The target was a DUF3888 domain-containing protein from Bacillaceae, possibly a single domain of the full protein. Its site combined the end of a helix and the following loop with a neighbouring patch of strands, and the binder was a 114-residue nanobody.

Target sequence: MKIEKKKIATVGSEVVLEQAFLRAIGKEILDATKTFYGESKLFHSQRIINIDRDEFDDKYDITIQIITYERARMPPYGFDTITLLIPGFQVVKYDHKDVSDISKIPVETH

Starting nanobody: QVQLVETGGGLVQPGGSLRLSCTASGFTLREKNTTWYRQAPGKQRELVAVIHKGSDSTNYTDSVRGRFTISRDNTKNMVYLQMNSLKPEDTAVYYCNVPGLDSWGQGTQVTVSS

Predicted starting complex, target first:
């Protein structure tokens, strides 16, 4: 038997589950941006790029990428990577990169 | 080689104060957002405070707002965390970090005895 990082289904239902999860934690993502920027930031293109489970205490680190923007989807953009602890939603790490041209953000194939 | 070193931790009574220092080598802290994190025993690391590149605007997590002050000294290439009105729940190892750095320093231990 092969042990992999479990995906919840490999077809459209995985995408729907990720989207539902990201919507369910939208407040926690906004709160993380508020702590980093001093105000809640508008964002889009949220996706989960990593999930790690701590074997010993049944906690998860969820790493989420977002693109932040100003009102009316104006620059400057932020390409932000946020790691949240679940449960509790502490910000374990916040990485930010200024991006002037959203078309230059790397394409993720994983 | 890029490094961050944390100093200034210690043992202090509740209500006391400490000033932590974050020293960078291999890059200029003025050009990076600098963030303090802390990790209490048995807990995951959490963001505490940030000072933004260029503007020096600052932000804090709610549990420390009004008690902690982050600041930068560009002539010494250092970032500080002034911690006032310390509480036992502030006991942790404190780390500084910058975006893009995947490694962590040794941190500096802050212990607030109750």
């Amino acid at each position: 038997m092969k042990i992999e990082k479990k995906k919840i289904a490999t077809v459209g239902s995985e995408v729907v589950l990720e989207q539902a999860f990201l919507r369910a934690i939208g407040k926690e993502i906004l709160d993380a941006t508020k702590t980093f920027y001093g105000e809640s930031k508008l964002f889009h293109s949220q996706r989960i790029i990593n999930i790690d489970r701590d074997e010993f205490d049944d906690k998860y680190d969820i790493t989420i990428q977002i693109i932040t923007y100003e009102r009316a989807r104006m620059p400057p953009y932020g390409f932000d990577t946020i790691t949240l602890l679940i449960p509790g939603f502490q910000v374990v790490k916040y990485d930010h990169k200024d991006v002037s041209d959203i078309s230059k953000i790397p394409v993720e194939t994983h | 080689q890029v490094q961050l070193v944390e100093t200034g931790g210690g043992l202090v009574q509740p209500g006391g104060s400490l000033r932590l220092s974050c020293t960078a080598s291999g890059f200029t802290l003025r050009e990076k957002n600098t963030t303090w994190y802390r990790q209490a025993p048995g807990k995951q690391r959490e963001l505490v405070a940030v000072i933004h590149k260029g503007s020096d605007s600052t932000n804090y997590t709610d549990s420390v707002r009004g008690r902690f002050t982050i600041s930068r000294d560009n002539t010494k290439n250092m970032v500080y965390l002034q911690m006032n009105s310390l509480k036992p729940e502030d006991t942790a190892v404190y780390y500084c970090n910058v975006p893009g750095l995947d490694s962590w320093g040794q941190g500096t231990q802050v212990t607030v005895s109750s």

All structures and effects below came from computational prediction and may not reflect real binding. Numbering was sequential along each chain and followed no antibody scheme.

The starting design served as the first reference, the best design so far, on which each mutant was built. Its framework lay along target Q90 to Y94, CDR1 and CDR2 gathered around target F36, and CDR3 ran past target K93 to H96.

A mutant with N to G at position 33, P to L at position 99 and L to I at position 101 was evaluated for binding, and the prediction was unfavorable. In the reference, binder N33 rested on target F36, P99 grazed target D95 and H96, and the L101 backbone hydrogen-bonded to target K93. Glycine may have left F36 less covered, but the mutant had no reliable placement and no single replacement could be blamed.

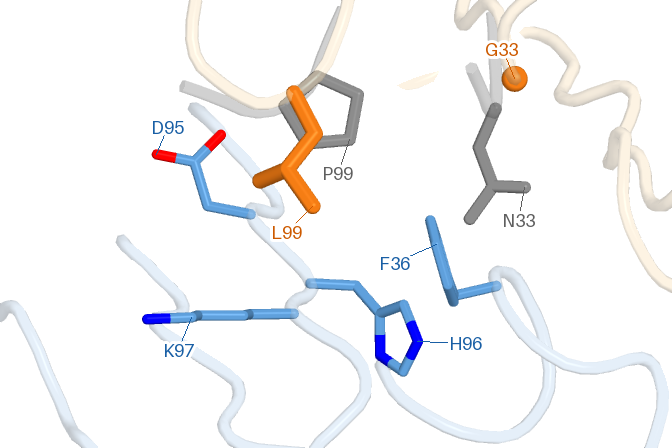
P to L at position 99 and N to G at position 33, overlaid on the reference pose near target F36, D95 and H96, with old side chains gray, new ones orange and target residues blue. Throughout, dashed lines are the polar contacts of just the one model drawn; the text counts only contacts that most of the models share.

After V to P at position 50, the predicted affinity was lower. Binder V50, in CDR2, had packed against target F36, and no dependable complex emerged with proline. Proline lacks a backbone NH and suits strands poorly, so it may have distorted the surface supporting that ring.

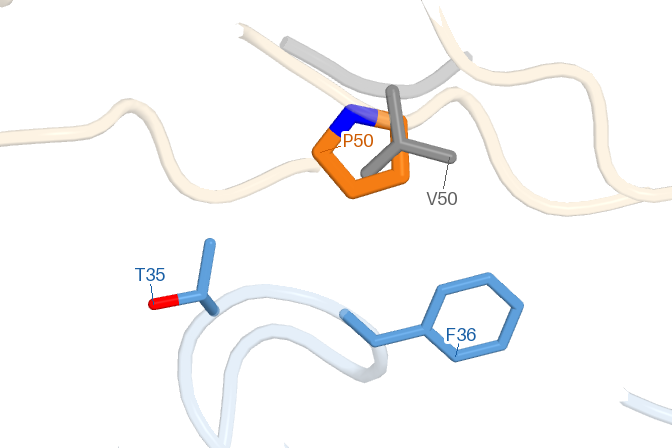
V to P at position 50, beside target T35 and F36.

Modelled binding dropped with G to I at position 100. This CDR3 glycine had only brushed target D95, and the mutant's docking was uncertain. A branched side chain probably either crowded the target or restricted a bend that glycine allowed.

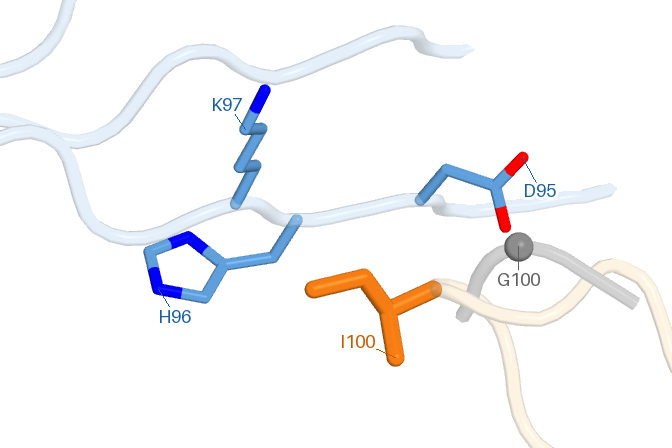
G to I at position 100, overlaid on the reference pose near target D95, H96 and K97.

With T to D at position 35, H to D at position 52 and L to A at position 101, the nanobody was expected to bind less tightly. Binder T35 had lightly touched target F36, while H52 had packed on it and hydrogen-bonded to its backbone. No clear pose remained. Two carboxylates beside an aromatic ring could be costly to bury, although the alanine was not separated from them.

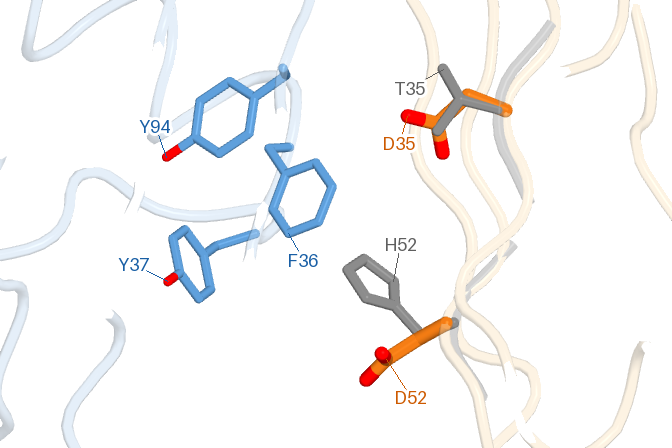
H to D at position 52 and T to D at position 35, overlaid on the reference pose near target F36, Y37 and Y94.

One would expect the mutant with N to M at position 33 and N to Y at position 59 to bind more weakly than the reference. Binder N59, in CDR2, had hydrogen-bonded to the backbone of target F36 and G38. Tyrosine could hardly mimic so compact an amide, but with the complex unresolved, methionine's effect beside F36 stayed unknown.

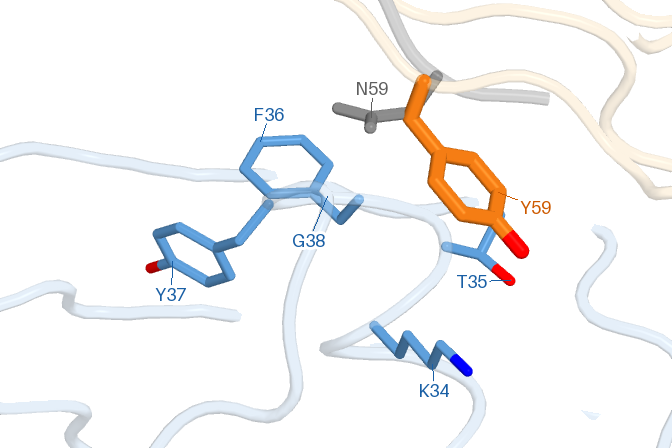
N to Y at position 59, beside target K34 to G38.

Predicted binding moved downward after R to S at position 30, H to K at position 52 and L to T at position 101. Binder R30 had made no lasting contact, whereas H52 and L101 had engaged target F36 and K93, respectively. The mutant could not be placed with confidence. A charged lysine beside F36 was one possible cause.

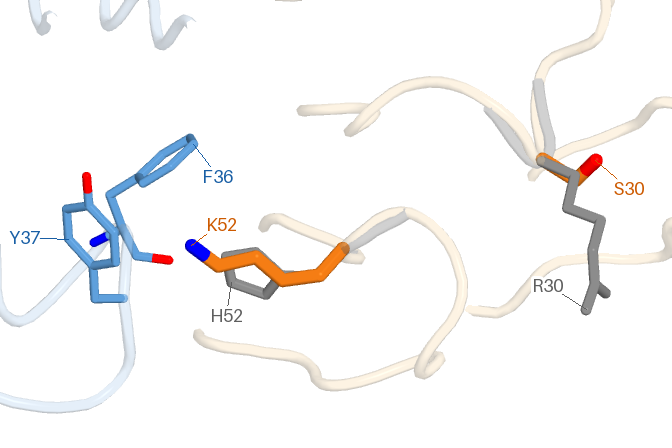
H to K at position 52 and R to S at position 30, overlaid on the reference pose near target F36 and Y37.

The computed verdict on N to Y at position 33, S to K at position 57 and L to H at position 101 was favorable. Binder Y33 packed on target H96 as well as F36, plausibly because its ring reached further than asparagine. K57 hydrogen-bonded to the backbone of target Y37, where serine had made no steady contact, and H101 kept the backbone bond to target K93.

Nearby, binder L47 gained packing on target T35, P99 gained it on F36, and H52 shifted its packing from F36 to target Y37. The credit could not be divided, and all three replacements entered the new reference.

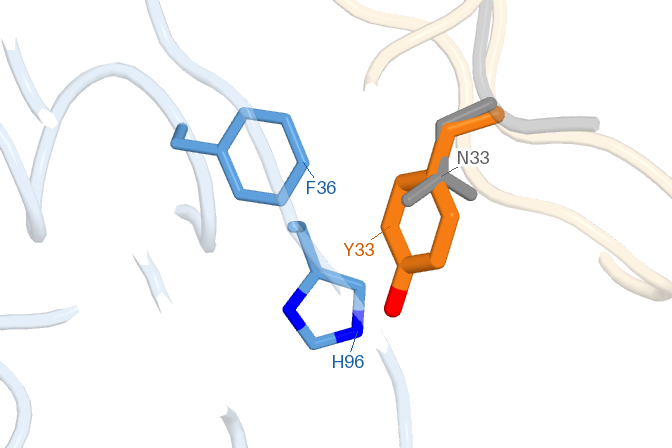
N to Y at position 33, beside target F36 and H96.

After H to P at position 52, the predicted affinity was much higher. The histidine had hydrogen-bonded to the backbone of target F36 and packed on target Y37, yet proline made no persistent contact, and binder K57 also lost its bond to the Y37 backbone. These losses did not explain the gain. Proline may have stiffened CDR2 or let its neighbours settle better. The mutant became the reference, in which K57 formed a salt bridge with target E39.

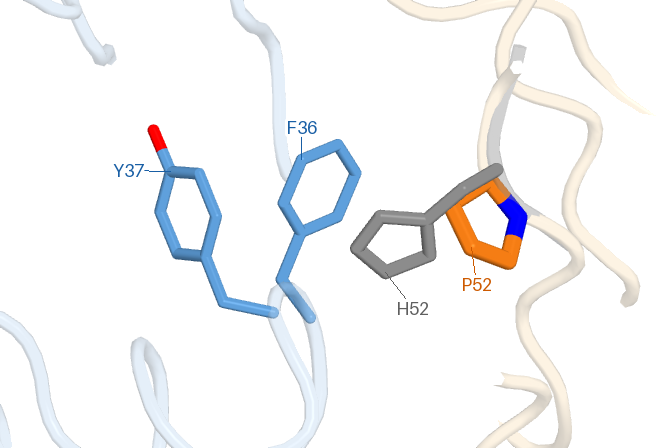
H to P at position 52, near target F36 and Y37.

Modelled binding fell sharply with V to P at position 50, N to S at position 59 and P to I at position 99. In this reference, binder V50 and P99 both lay against target F36, and N59 hydrogen-bonded to the backbone of target K34 and T35. No credible pose was found. Proline at position 50 had already been unfavorable alone and may have sufficed.

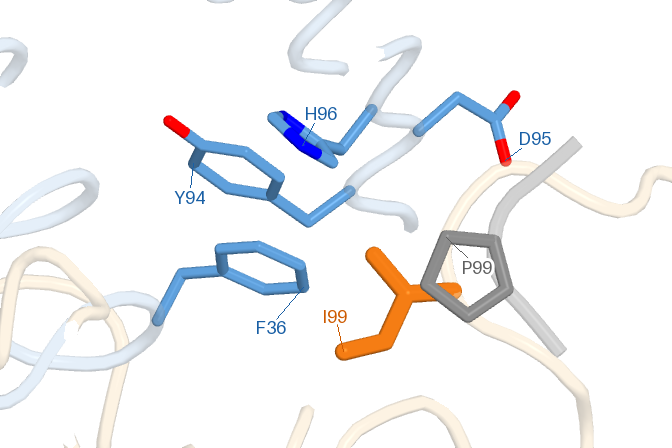
P to I at position 99, overlaid on the reference pose near target F36, D95 and H96.

With Y to V at position 33, K to F at position 53 and G to Q at position 100, the nanobody was expected to bind far less tightly. The replacements removed the ring lying on target F36 and H96, eliminated a salt bridge to target D98, and altered the glycine whose backbone now bonded to target D95. Any of these could have left the docking undefined.

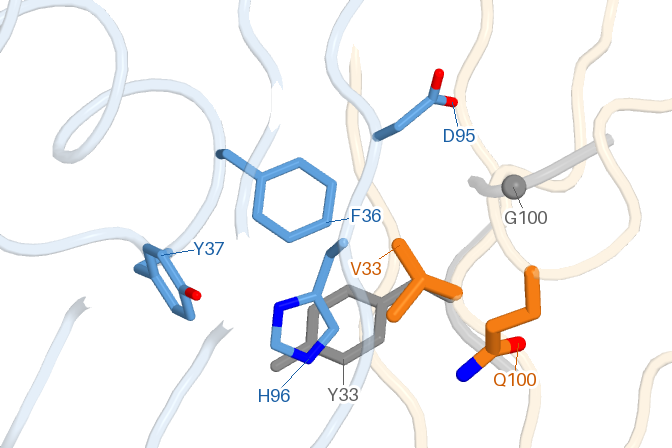
G to Q at position 100 and Y to V at position 33, overlaid on the reference pose near target F36, D95 and H96.

One would expect the mutant with V to A at position 50 and G to V at position 100 to bind much more weakly. Its placement was unreliable. Alanine offered less surface to target F36, while valine, like isoleucine earlier, put a branched side chain where glycine had approached target D95.

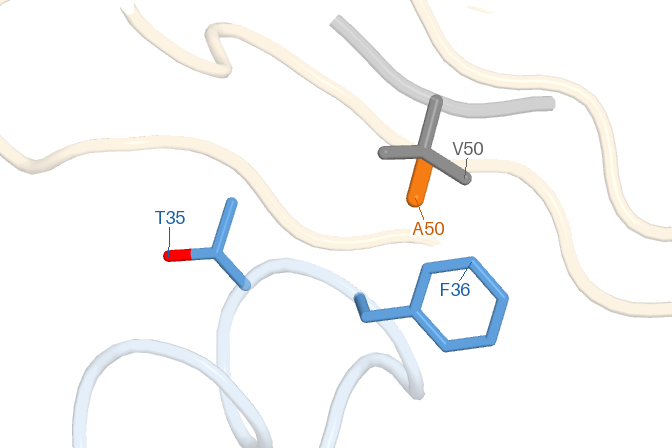
V to A at position 50, beside target T35 and F36.

Computed binding moved steeply downward after P to F at position 99 and G to I at position 100. Binder P99 had fitted against target F36, D95 and H96, with G100 bonded to D95. Enlarging both may have overfilled this space, as no convincing complex formed, though the isoleucine alone had been unfavorable before.

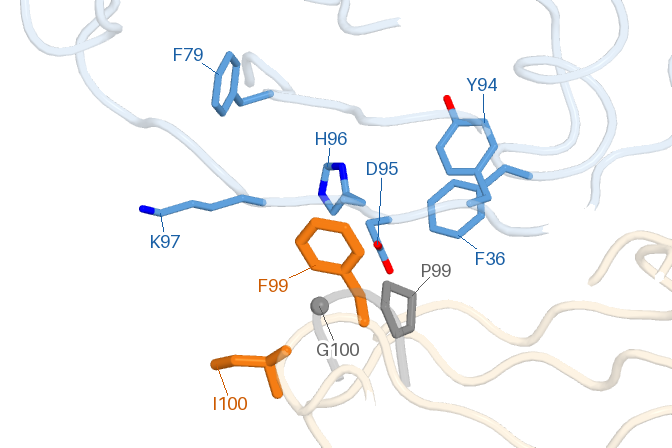
P to F at position 99 and G to I at position 100, overlaid on the reference pose near target F36 and Y94 to K97.

R to S at position 30 was evaluated alone, and the prediction was about neutral. Neither residue at this CDR1 position contacted the target consistently, so the reference kept its arginine. The earlier loss involving this replacement therefore more likely came from position 52 or 101.

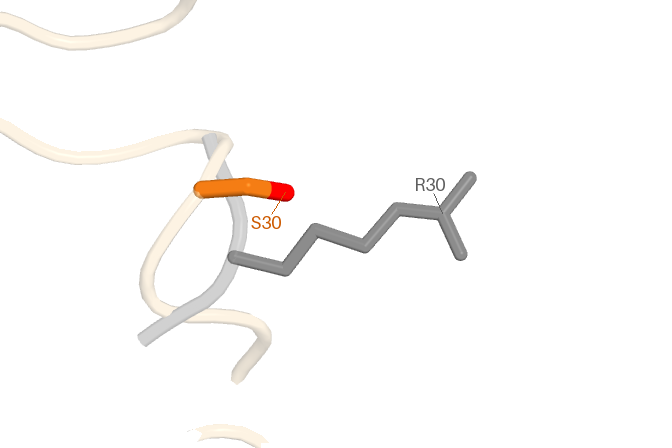
R to S at position 30, with no target residue close enough to be drawn.

After K to S at position 57, N to D at position 59 and D to N at position 102, the predicted affinity was far lower, with no trustworthy pose. Serine could not keep the salt bridge to target E39, and aspartate could not donate asparagine's hydrogen bonds to the target backbone. Any relief from removing the like charge between binder D102 and target D95 was hidden.

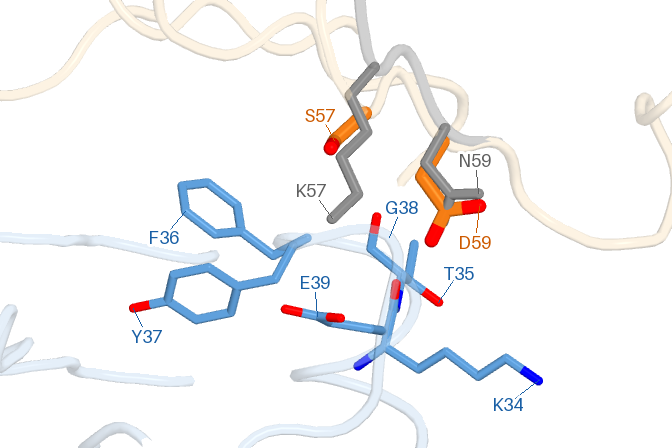
N to D at position 59 and K to S at position 57, overlaid on the reference pose near target K34 to E39.

Modelled binding dropped heavily given Y to N at position 33, N to Y at position 59 and P to G at position 99. Two residues covering target F36 and H96 shrank, and the amide bonded to target K34 and T35 became a bulky ring. The resulting arrangement was too uncertain to tell which mattered most.

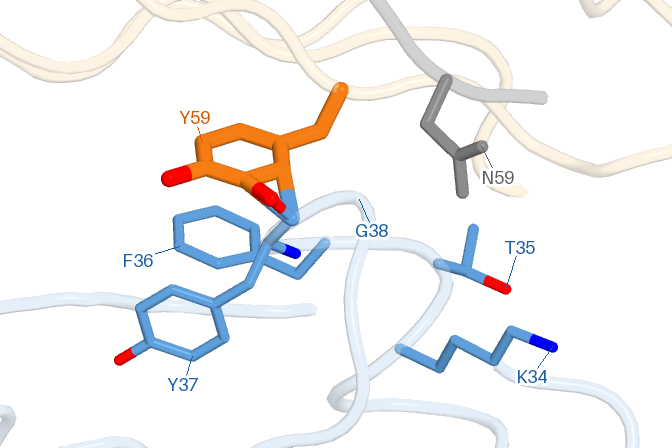
N to Y at position 59, beside target K34 to G38.

With K to D at position 57 and P to F at position 99, the nanobody was expected to bind much less tightly. Aspartate put a negative charge where lysine had paired with target E39, and phenylalanine added bulk near target F36 and H96. Repulsion and crowding were both plausible, but no firm pose distinguished them.

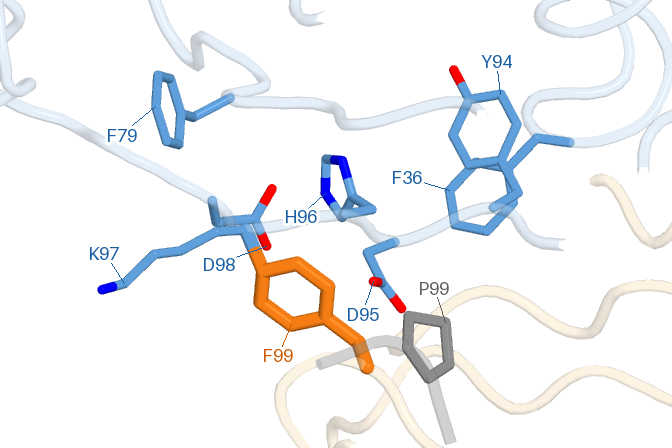
P to F at position 99, near target F36, F79 and Y94 to D98.

One would expect the mutant with Y to N at position 33 and P to H at position 52, both starting residues, to bind far more weakly. Binder N33 touched target F36 but no longer H96, while H52 regained its packing and hydrogen bond at F36. Further away, framework Q44 and R45 lost their backbone bonds to target Q90, and Q44 its packing on target V92. Histidine's local contacts may thus have come at the expense of the wider fit.

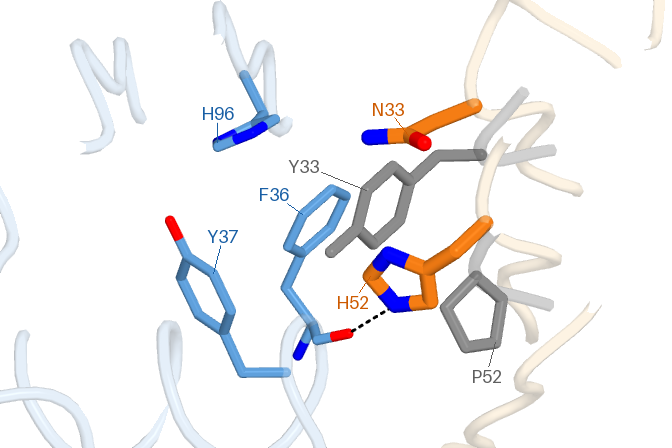
Y to N at position 33 and P to H at position 52, near target F36, Y37 and H96.

Predicted binding moved far downward after V to L at position 50, N to A at position 97 and P to H at position 99. Binder N97 had made only marginal contact with target K93 in this reference, whereas V50 and P99 both bordered target F36. Larger residues there may have crowded the ring, although the mutant yielded no secure pose to check.

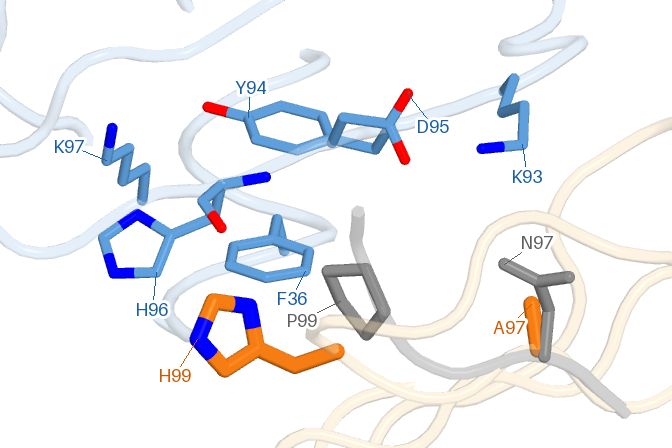
P to H at position 99 and N to A at position 97, overlaid on the reference pose near target F36 and K93 to K97.

The computed call on P to T at position 99 and H to N at position 101 was favorable. Binder T99 kept the packing on target F36 and H96 but not on D95, and N101 preserved the backbone bond to target K93. Threonine, close to proline in size, may have fitted while letting CDR3 relax, but these contacts did not account for the gain or assign it to either replacement. Both were carried forward.

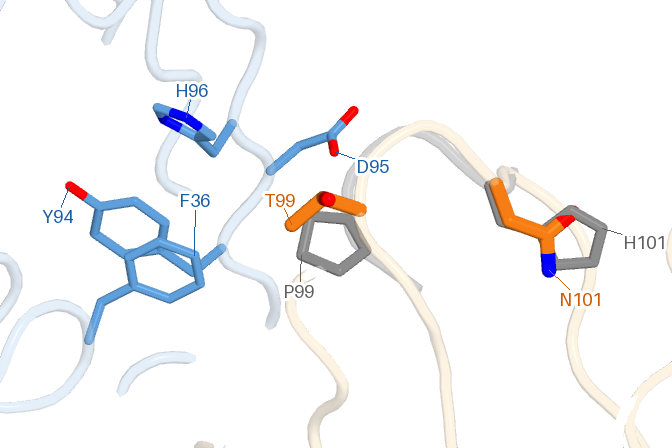
P to T at position 99 and H to N at position 101, near target F36, Y94, D95 and H96.

That mutant was the best design overall, with a confidently modelled interface and a far better predicted outcome than the start. It differed by Y33, P52, K57, T99 and N101.

Final nanobody: QVQLVETGGGLVQPGGSLRLSCTASGFTLREKYTTWYRQAPGKQRELVAVIPKGSDKTNYTDSVRGRFTISRDNTKNMVYLQMNSLKPEDTAVYYCNVTGNDSWGQGTQVTVSS

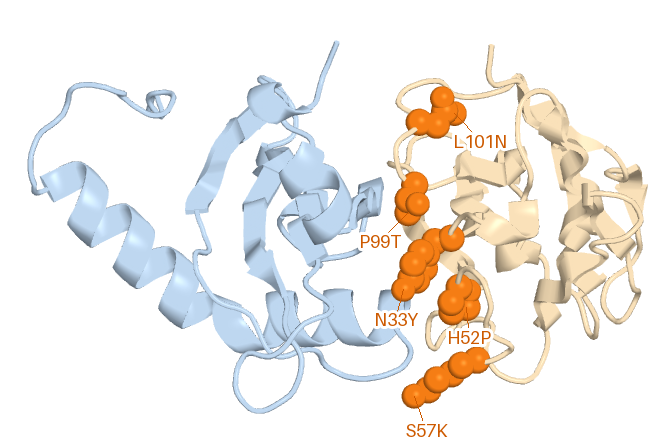
The final complex, with the target pale blue, the nanobody pale orange and side chains that differ from the start as orange spheres.

The predictions favored a close fit around target F36, supplied by an aromatic Y33 and compact V50 and T99 on the binder, with Y33 and T99 also reaching target H96. In CDR2 they favored proline at position 52, despite its lack of contacts, along with N59 bonded to the target backbone and lysines at positions 53 and 57 facing target D98 and E39. In CDR3, G100 and position 101 bonded through their backbones to target D95 and K93, and D102 paired with K93. Binder framework residues Y37, Q44 to L47 and W104 held the stretch from target Q90 to Y94, but were never varied.

The clearest things to avoid, by these predictions, were proline at position 50, isoleucine at position 100 and a return to histidine at position 52. Bulky residues at position 99, loss of N59 or either lysine, and added charges beside target F36 also accompanied weaker predicted binding, though only in combination with other replacements.